Sequence changes in a nanobody designed against a Bdellovibrionales protein

The target is an organic solvent tolerance-like N-terminal domain-containing protein from unclassified Bdellovibrionales, and the sequence used may represent one domain of it. The site lies mainly on β-strands, with contributions from loops and a short helical segment.

Target sequence: MKKLFFIISLLTISTLTLAQTQSVLVDCRPAWGPMGGSIVTLKGDLDLTDLDTGAKQAEGELMVIISDAMDGIILNQTAQFVGQYENIDGKASATVDTTINGVDVVAKINFSDKNLSRLEYKGRSHRMNCAK

Starting binder, a 122-residue nanobody (VHH): QVQLQESGGGLVQAGGSLRLSCAVSGSDFSIRLAGWYRQAPGKQREFVASITSRGVTLYRDSVKGRFTISRDNAKNTVYLQMNSLKPEDTAVYYCNAYLPNRASGNSQERYWGQGTQVTVSS

Structure prediction before any mutation:
């Protein structure tokens, strides 16, 4: 019975289309380094498409907010991000980007470590916590 | 109107090389995520390679080390260099790219080319 279940699972995977859709929630909250800094929020869903290599394309609409105490809101936009997602030994990460008003916005998302996520905008790297 | 045009396909003997090009026309915007897919007769379309706007690449395992995806942002063009070709690489190759659809850049669409035939004889 366990052999038959395993065989059925393999056949099910092999008969599925390449475009099997999954989603991952992005819920990045403010995180501060030793010197403080800007406040970053990045929220939305990334839709994942299997690439039959164990990696996935990622795309979705994410709301990005960057602010600081001196200037207030520096960026407040919702935009479609695209990129790649990996899950290696249960440690998931994604690198996705977009362009907002001619300026690249790059999100490096680590879903496992609260200290490794960064939002890059206008040549600066902003901390955020995307871990769950 | 945005159009993707593949070129560089053809007939080649096993062990040979081809270079595919995918040129984007009808847009002033730079390509974001781009990739190559292929479809052999009677098979489902499969991923071959992708490249992000920042140059990060990803490959199907069976082509890794033989194929190289690259981009030329000045020409708004994506390339697939295919070396050490095998009969199993025979397929129609399609390019795919995301481009902004507005000057703000915060919205984008996915476009497909019409395909180019690659035939590898033994």
């Amino acid at each position: 019975m366990k052999k038959l279940f395993f065989i059925i699972s393999l056949l099910t995977i092999s008969t599925l289309t390449l475009a099997q859709t999954q989603s991952v929630l992005v819920d990045c909250r403010p995180a501060w380094g030793p010197m403080g800094g800007s406040i970053v929020t990045l929220k939305g869903d990334l839709d994942l498409t299997d690439l039959d290599t164990g990696a996935k394309q990622a795309e979705g609409e994410l709301m990005v907010i960057i602010s600081d105490a001196m200037d207030g809101i520096i960026l407040n936009q919702t935009a479609q991000f695209v990129g790649q997602y990996e899950n290696i030994d249960g440690k998931a990460s994604a690198t996705v980007d977009t362009t907002i008003n001619g300026v690249d916005v790059v999100a490096k998302i680590n879903f496992s470590d609260k200290n490794l996520s960064r939002l890059e905008y206008k040549g600066r790297s902003h901390r955020m916590n995307c871990a769950k | 109107q945005v159009q993707l045009q593949e070129s560089g396909g053809g007939l080649v003997q096993a062990g040979g090389s081809l270079r595919l090009s995918c040129a984007v026309s009808g847009s002033d915007f730079s390509i974001r995520l781009a990739g190559w897919y292929r479809q052999a007769p009677g098979k489902q379309r499969e991923f071959v390679a992708s490249i992000t706007s920042r140059g990060v690449t990803l490959y199907r395992d069976s082509v890794k080390g033989r194929f190289t995806i690259s981009r030329d942002n000045a020409k708004n063009t994506v390339y697939l260099q295919m070396n050490s070709l095998k009969p199993e690489d025979t397929a129609v190759y399609y390019c795919n790219a995301y481009l902004p659809n507005r000057a703000s850049g915060n919205s984008q669409e996915r476009y497909w080319g019409q395909g180019t035939q690659v035939t590898v004889s033994s």

Residues are numbered sequentially along each chain, not by an antibody scheme. All structures and outcomes are computational predictions, and none has been confirmed by experiment. Each variant is made from and compared with the baseline, the best design up to that point.

1. The variant p.Val56Gly with p.Gln108Ile is predicted to strengthen binding. In the binder's CDR3, Gln108 hydrogen-bonds to the backbone of target Gln80 and rests against Val82. Ile108 gives up that bond and packs against target Gln80, Val82 and Thr98, whose carbon-rich surfaces plausibly suit a branched hydrophobic residue. In CDR2, Gly56 loses the valine's marginal contact with target Gln84, and binder Arg54 leaves target Val106. Neither change can be credited alone, and both enter the baseline.

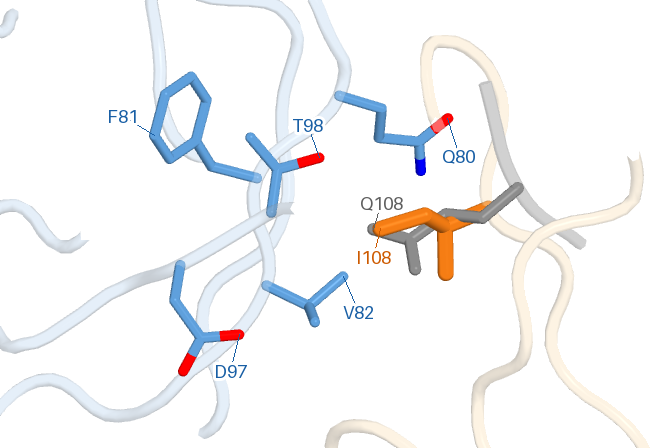
The change p.Gln108Ile near target Gln80, Val82 and Thr98, with the old side chain gray, the new one orange and target residues blue. Throughout, dashed lines are the polar contacts of just the one model drawn; the text counts only contacts that most of the models share.

2. Combining p.Leu58Asn with p.Ile108Pro is predicted to weaken binding greatly. In the baseline, binder Leu58 lies against target Ala55 and Gln84, while Ile108 covers the patch around target Val82. The variant cannot be placed reliably, so its contacts are unknown. Asparagine may be too polar to replace the leucine, and proline may distort CDR3.

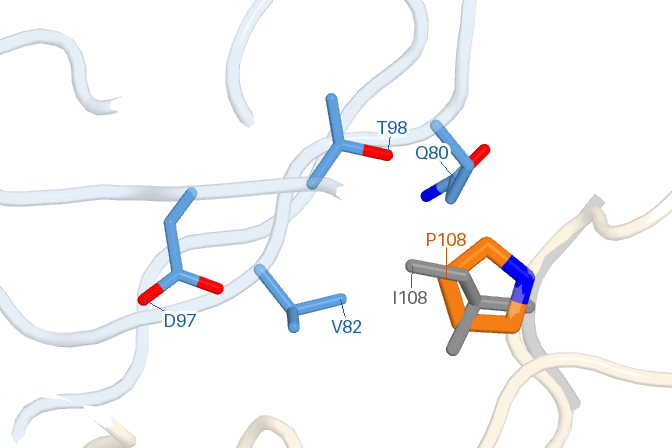
The change p.Ile108Pro beside target Gln80, Val82, Asp97 and Thr98.

3. The pair p.Leu58Asn and p.Pro100Ser comes out behind in the prediction. No dependable binding geometry emerges. Binder Pro100 has no stable target contact to lose, which makes disrupted Leu58 packing the simpler explanation, although serine could also loosen CDR3.

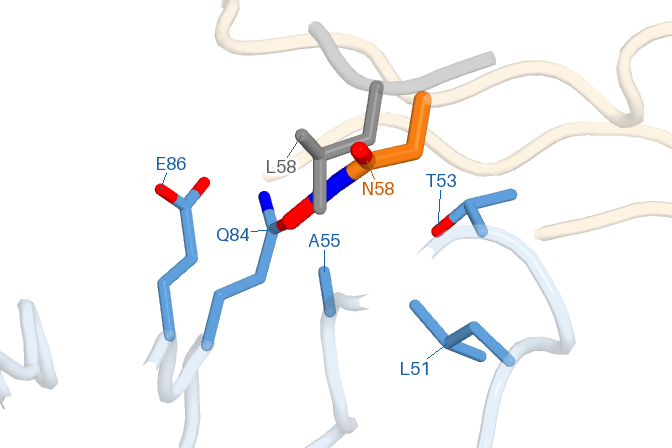
The change p.Leu58Asn among target Leu51, Thr53, Ala55, Gln84 and Glu86.

4. Together, p.Leu58Arg and p.Ser104Asp are predicted to diminish binding sharply. The baseline has Leu58 against target Ala55 and Gln84, and a backbone hydrogen bond between binder Ser104 and target Asn101. The variant's arrangement is uncertain. Arginine may fit the leucine's space poorly, and aspartate adds negative charge near an already acidic site.

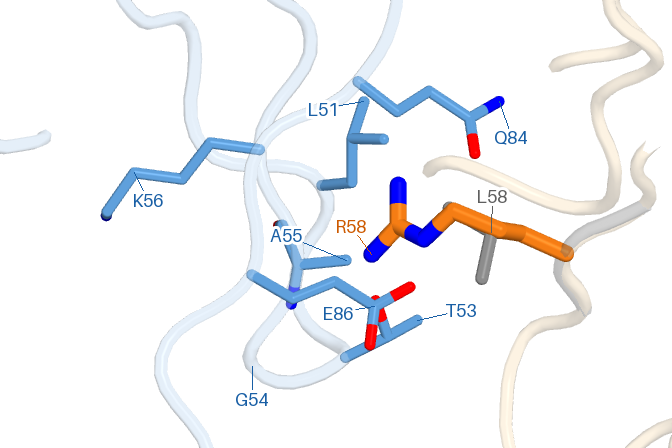
The change p.Leu58Arg, superimposed on the baseline pose, near target Ala55, Lys56, Gln84 and Glu86.

5. The variant p.Ser50Glu with p.Ile108Val is predicted to weaken binding. It replaces the small binder serine that hydrogen-bonds to target Gln84 and shortens the side chain covering target Gln80, Val82 and Thr98. Without a reliable model of the complex, crowding by glutamate and looser packing by valine both remain possible.

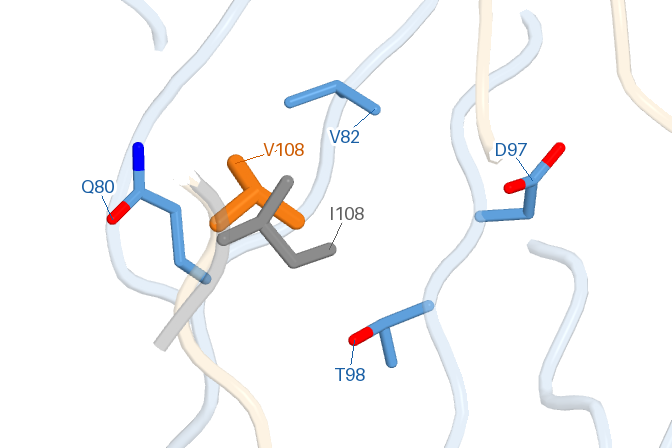
The change p.Ile108Val, overlaid on the baseline pose, with target Gln80, Val82 and Thr98.

6. With p.Leu58Met and p.Arg110Tyr, the design comes out far behind in the prediction. Its new contacts cannot be assigned. Binder Arg110 only grazes target Gln57 and Glu59, but its charge may complement the acidic surface. Methionine keeps position 58 hydrophobic, yet may miss the fit of the branched leucine against target Ala55 and Gln84.

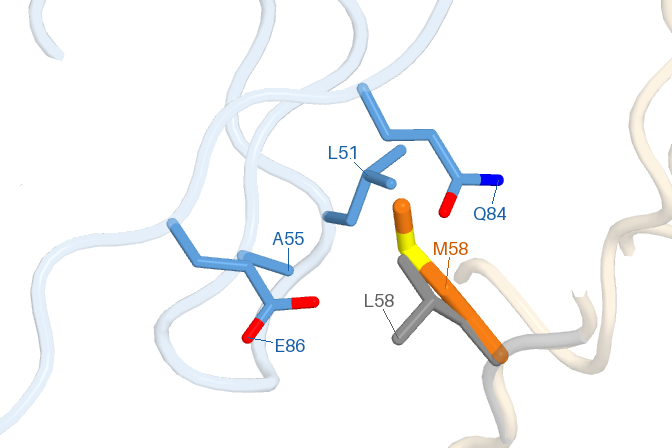
The change p.Leu58Met, placed on the baseline pose, near target Leu51, Ala55, Gln84 and Glu86.

7. The combination of p.Ser53Trp, p.Leu58Asn and p.Pro100Ser is predicted to diminish binding greatly. It adds only the tryptophan to variant 3 and fares worse, again with no trustworthy placement. Binder Ser53 hydrogen-bonds to target Asp97, so exchanging its hydroxyl for a bulky ring probably adds a penalty in this background.

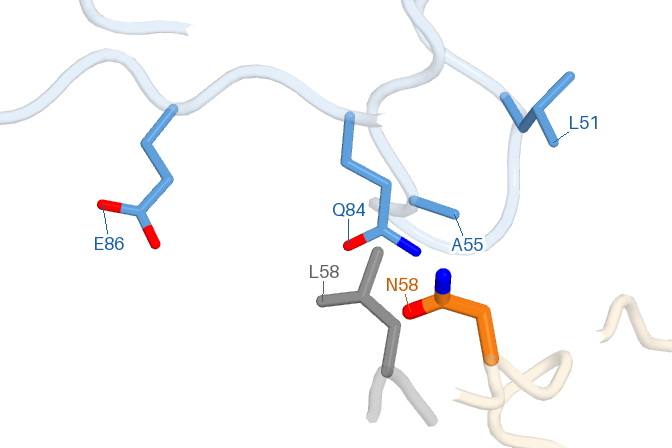
The change p.Leu58Asn with target Leu51, Ala55, Gln84 and Glu86.

8. Introducing p.Tyr98Pro and p.Ile108Gln is predicted to weaken binding severely. Binder Tyr98 hydrogen-bonds to target Glu59 and packs against Glu59 and Val82. Proline has neither the hydroxyl nor the aromatic ring, and Gln108 reverses a change from variant 1. The new geometry is unresolved, but both changes may erode packing around target Val82.

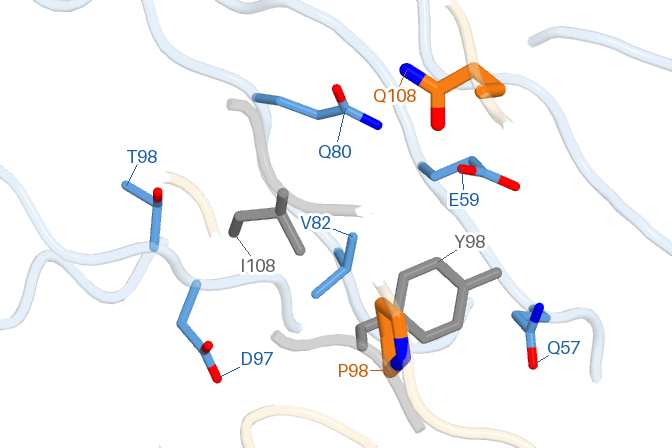
The changes p.Tyr98Pro and p.Ile108Gln, superimposed on the baseline pose, near target Glu59, Gln80, Val82 and Thr98.

9. The variant p.Leu58Tyr with p.Ile108Ser comes out far behind in the prediction. It adopts no convincing orientation. Tyrosine may be too large beside target Ala55 and Gln84, and serine too small and polar to cover target Gln80, Val82 and Thr98. Variant 1 remains the baseline.

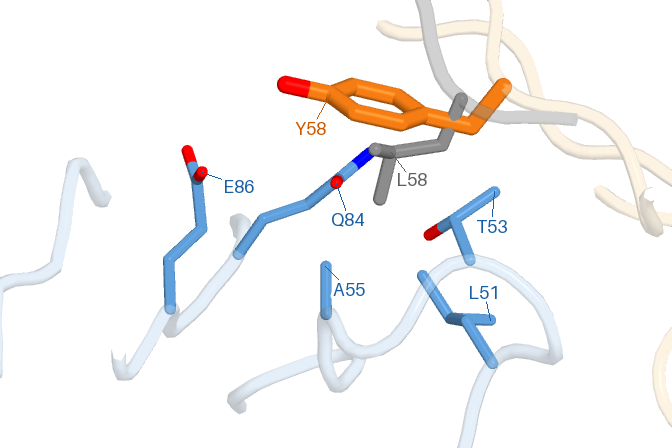
The change p.Leu58Tyr among target Leu51, Thr53, Ala55, Gln84 and Glu86.

10. Jointly, p.Thr52Leu, p.Pro100Ser and p.Gly105Ser are predicted to boost binding. Binder Thr52 contacts only target Gln84, whereas Leu52 also reaches Gly83 and Thr95. Glycine lacks a side chain, so the target may offer room here for a larger hydrophobic group. Binder Gly105's backbone hydrogen bond to target Thr98 is lost, both new serines brush target Thr99, and binder Arg32 gains contact with target Val82. The leucine is a plausible contributor, though its effect is not isolated. All three changes join the baseline.

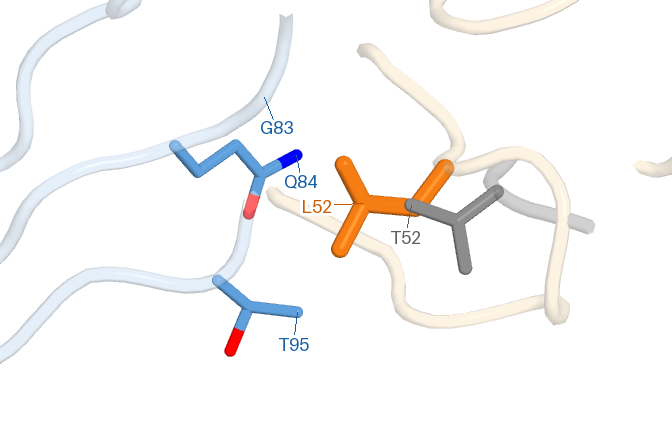
The change p.Thr52Leu beside target Gly83, Gln84 and Thr95.

11. The pair p.Ser53Trp and p.Leu58Asn is predicted to weaken binding. Trp53 leans on target Asp104 in place of the serine's hydrogen bond to Asp97. Asn58 only skims target Leu51, Thr53, Ala55 and Gln84, where leucine packs against the last two. Binder Leu33 and Leu52 also lose contact with target Gly83 and Thr95, respectively, and binder Arg54 loses a salt bridge to target Asp104, suggesting a wider loosening.

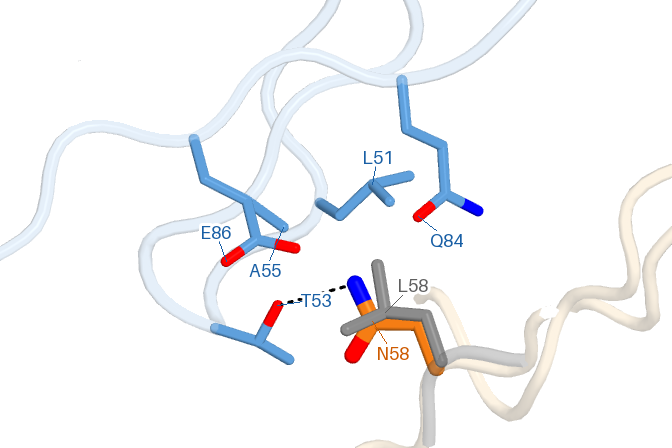
The change p.Leu58Asn near target Leu51, Thr53, Ala55 and Gln84.

12. A variant carrying p.Leu33Asn, p.Leu52Asn and p.Ser100Arg comes out far behind in the prediction. In the baseline, binder Leu33 covers target Gln57, Val82 and Gly83, Leu52 covers target Gly83, Gln84 and Thr95, and Ser100 lightly meets target Thr99. No reliable complex is obtained. Making both leucines polar probably disrupts a continuous patch of packing, although the arginine may contribute.

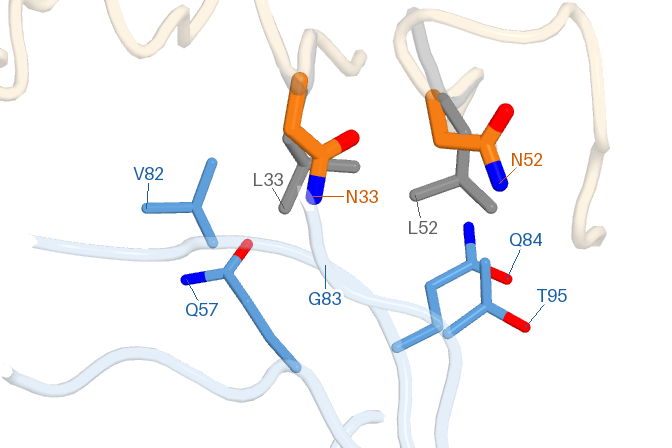
The changes p.Leu33Asn and p.Leu52Asn, overlaid on the baseline pose, with target Gln57, Val82, Gly83, Gln84 and Thr95.

13. Combining p.Leu58Asn with p.Asn101Tyr is predicted to diminish binding greatly. Asn58 again trades packing against target Ala55 and Gln84 for glancing contacts, and the salt bridge from binder Arg54 to target Asp104 disappears. Binder residue 101 makes no persistent contact in either form, so the visible losses point toward position 58.

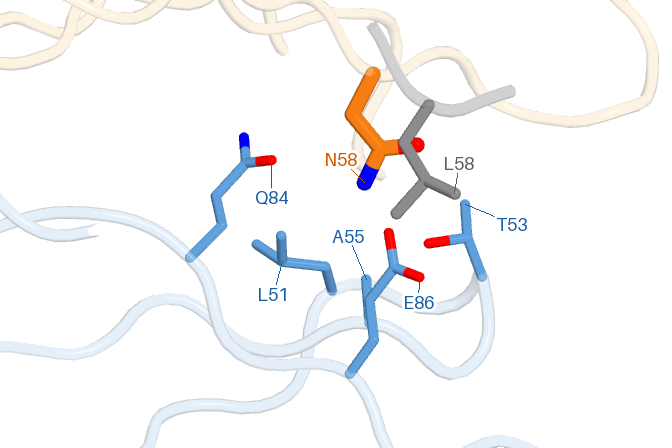
The change p.Leu58Asn alongside target Thr53, Ala55, Gln84 and Glu86.

14. The changes p.Leu58Asn, p.Tyr98Leu and p.Asn101Asp are together predicted to weaken binding severely. The variant's placement is uncertain. Beyond the probable loss of Leu58 packing, leucine cannot reproduce the hydrogen bonds that binder Tyr98 makes here to target Gln57 and Glu59. Binder Asn101 has no stable contact to lose. Variant 10 remains the baseline.

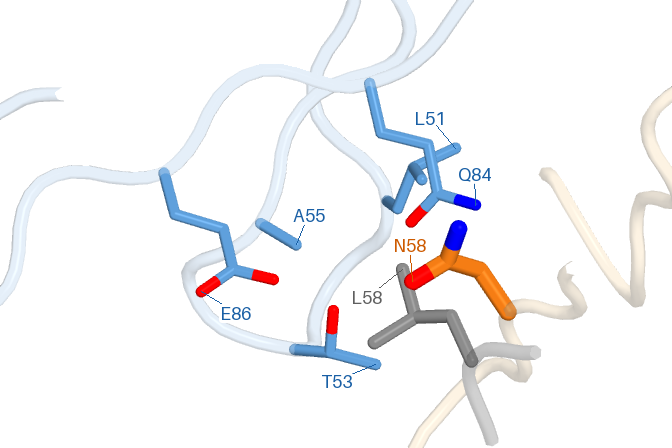
The change p.Leu58Asn with target Leu51, Thr53, Ala55, Gln84 and Glu86.

15. The variant p.Asp28Ile with p.Asn101Tyr comes out far ahead in the prediction. Neither binder position holds a steady target contact before or after, so direct contacts do not explain the result. Elsewhere, binder Phe29 gains packing against target Thr99 and Gly102, and binder Leu33 against target Gln84. A shift in CDR1 or reduced negative charge may help. Tyr101 also occurs in variant 13, and its own effect remains unknown. Both changes are retained.

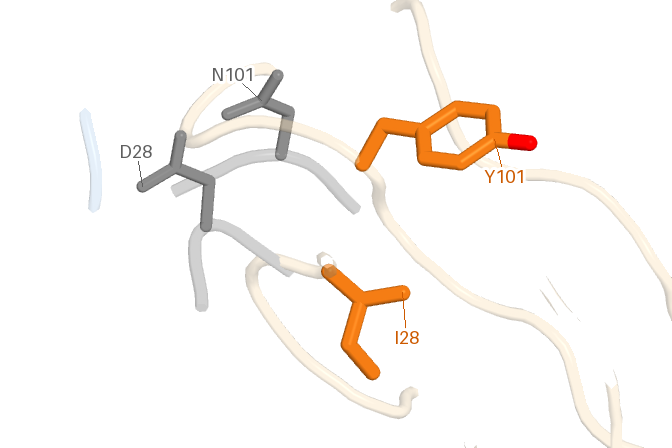
The changes p.Asp28Ile and p.Asn101Tyr, with no target residue near enough to be drawn.

Variant 15 is the best design overall, carrying p.Asp28Ile, p.Thr52Leu, p.Val56Gly, p.Pro100Ser, p.Asn101Tyr, p.Gly105Ser and p.Gln108Ile. It comes out far ahead of the starting design in the prediction, with a confidently modelled interface.

Final sequence: QVQLQESGGGLVQAGGSLRLSCAVSGSIFSIRLAGWYRQAPGKQREFVASILSRGGTLYRDSVKGRFTISRDNAKNTVYLQMNSLKPEDTAVYYCNAYLSYRASSNSIERYWGQGTQVTVSS

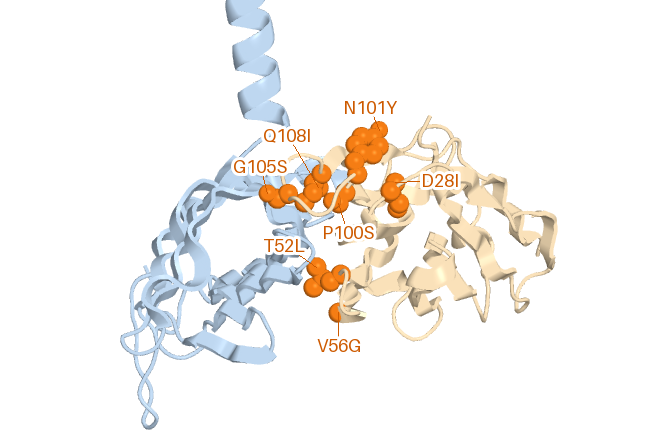
The final complex, with the target pale blue, the binder pale orange and side chains that differ from the start as orange spheres.

The predictions favor a binder that lays hydrophobic side chains along the target strand from Gln80 to Gln84. Binder Leu33, Leu52, Leu58 and Ile108 supply branched aliphatic groups, Tyr98 adds a ring and a hydrogen bond to target Glu59, and Phe29 extends the packing to target Thr99 and Gly102. Small hydroxyl groups at binder Ser50 and Ser53 bond to target Gln84 and Asp97, respectively. Positive charge appears to suit the surrounding acids: in the final model, binder Arg32 pairs with target Asp97 and Asp104, Arg54 with target Asp104, and Arg45 and Arg110 with target Asp50.

The predictions disfavor every variant that replaces binder Leu58, Tyr98 or Ile108. They also disfavor those with asparagine at binder positions 33 and 52, glutamate at 50, tryptophan at 53, aspartate at 104 or tyrosine at 110. Because the changes come in combinations, these preferences for individual positions remain inferences.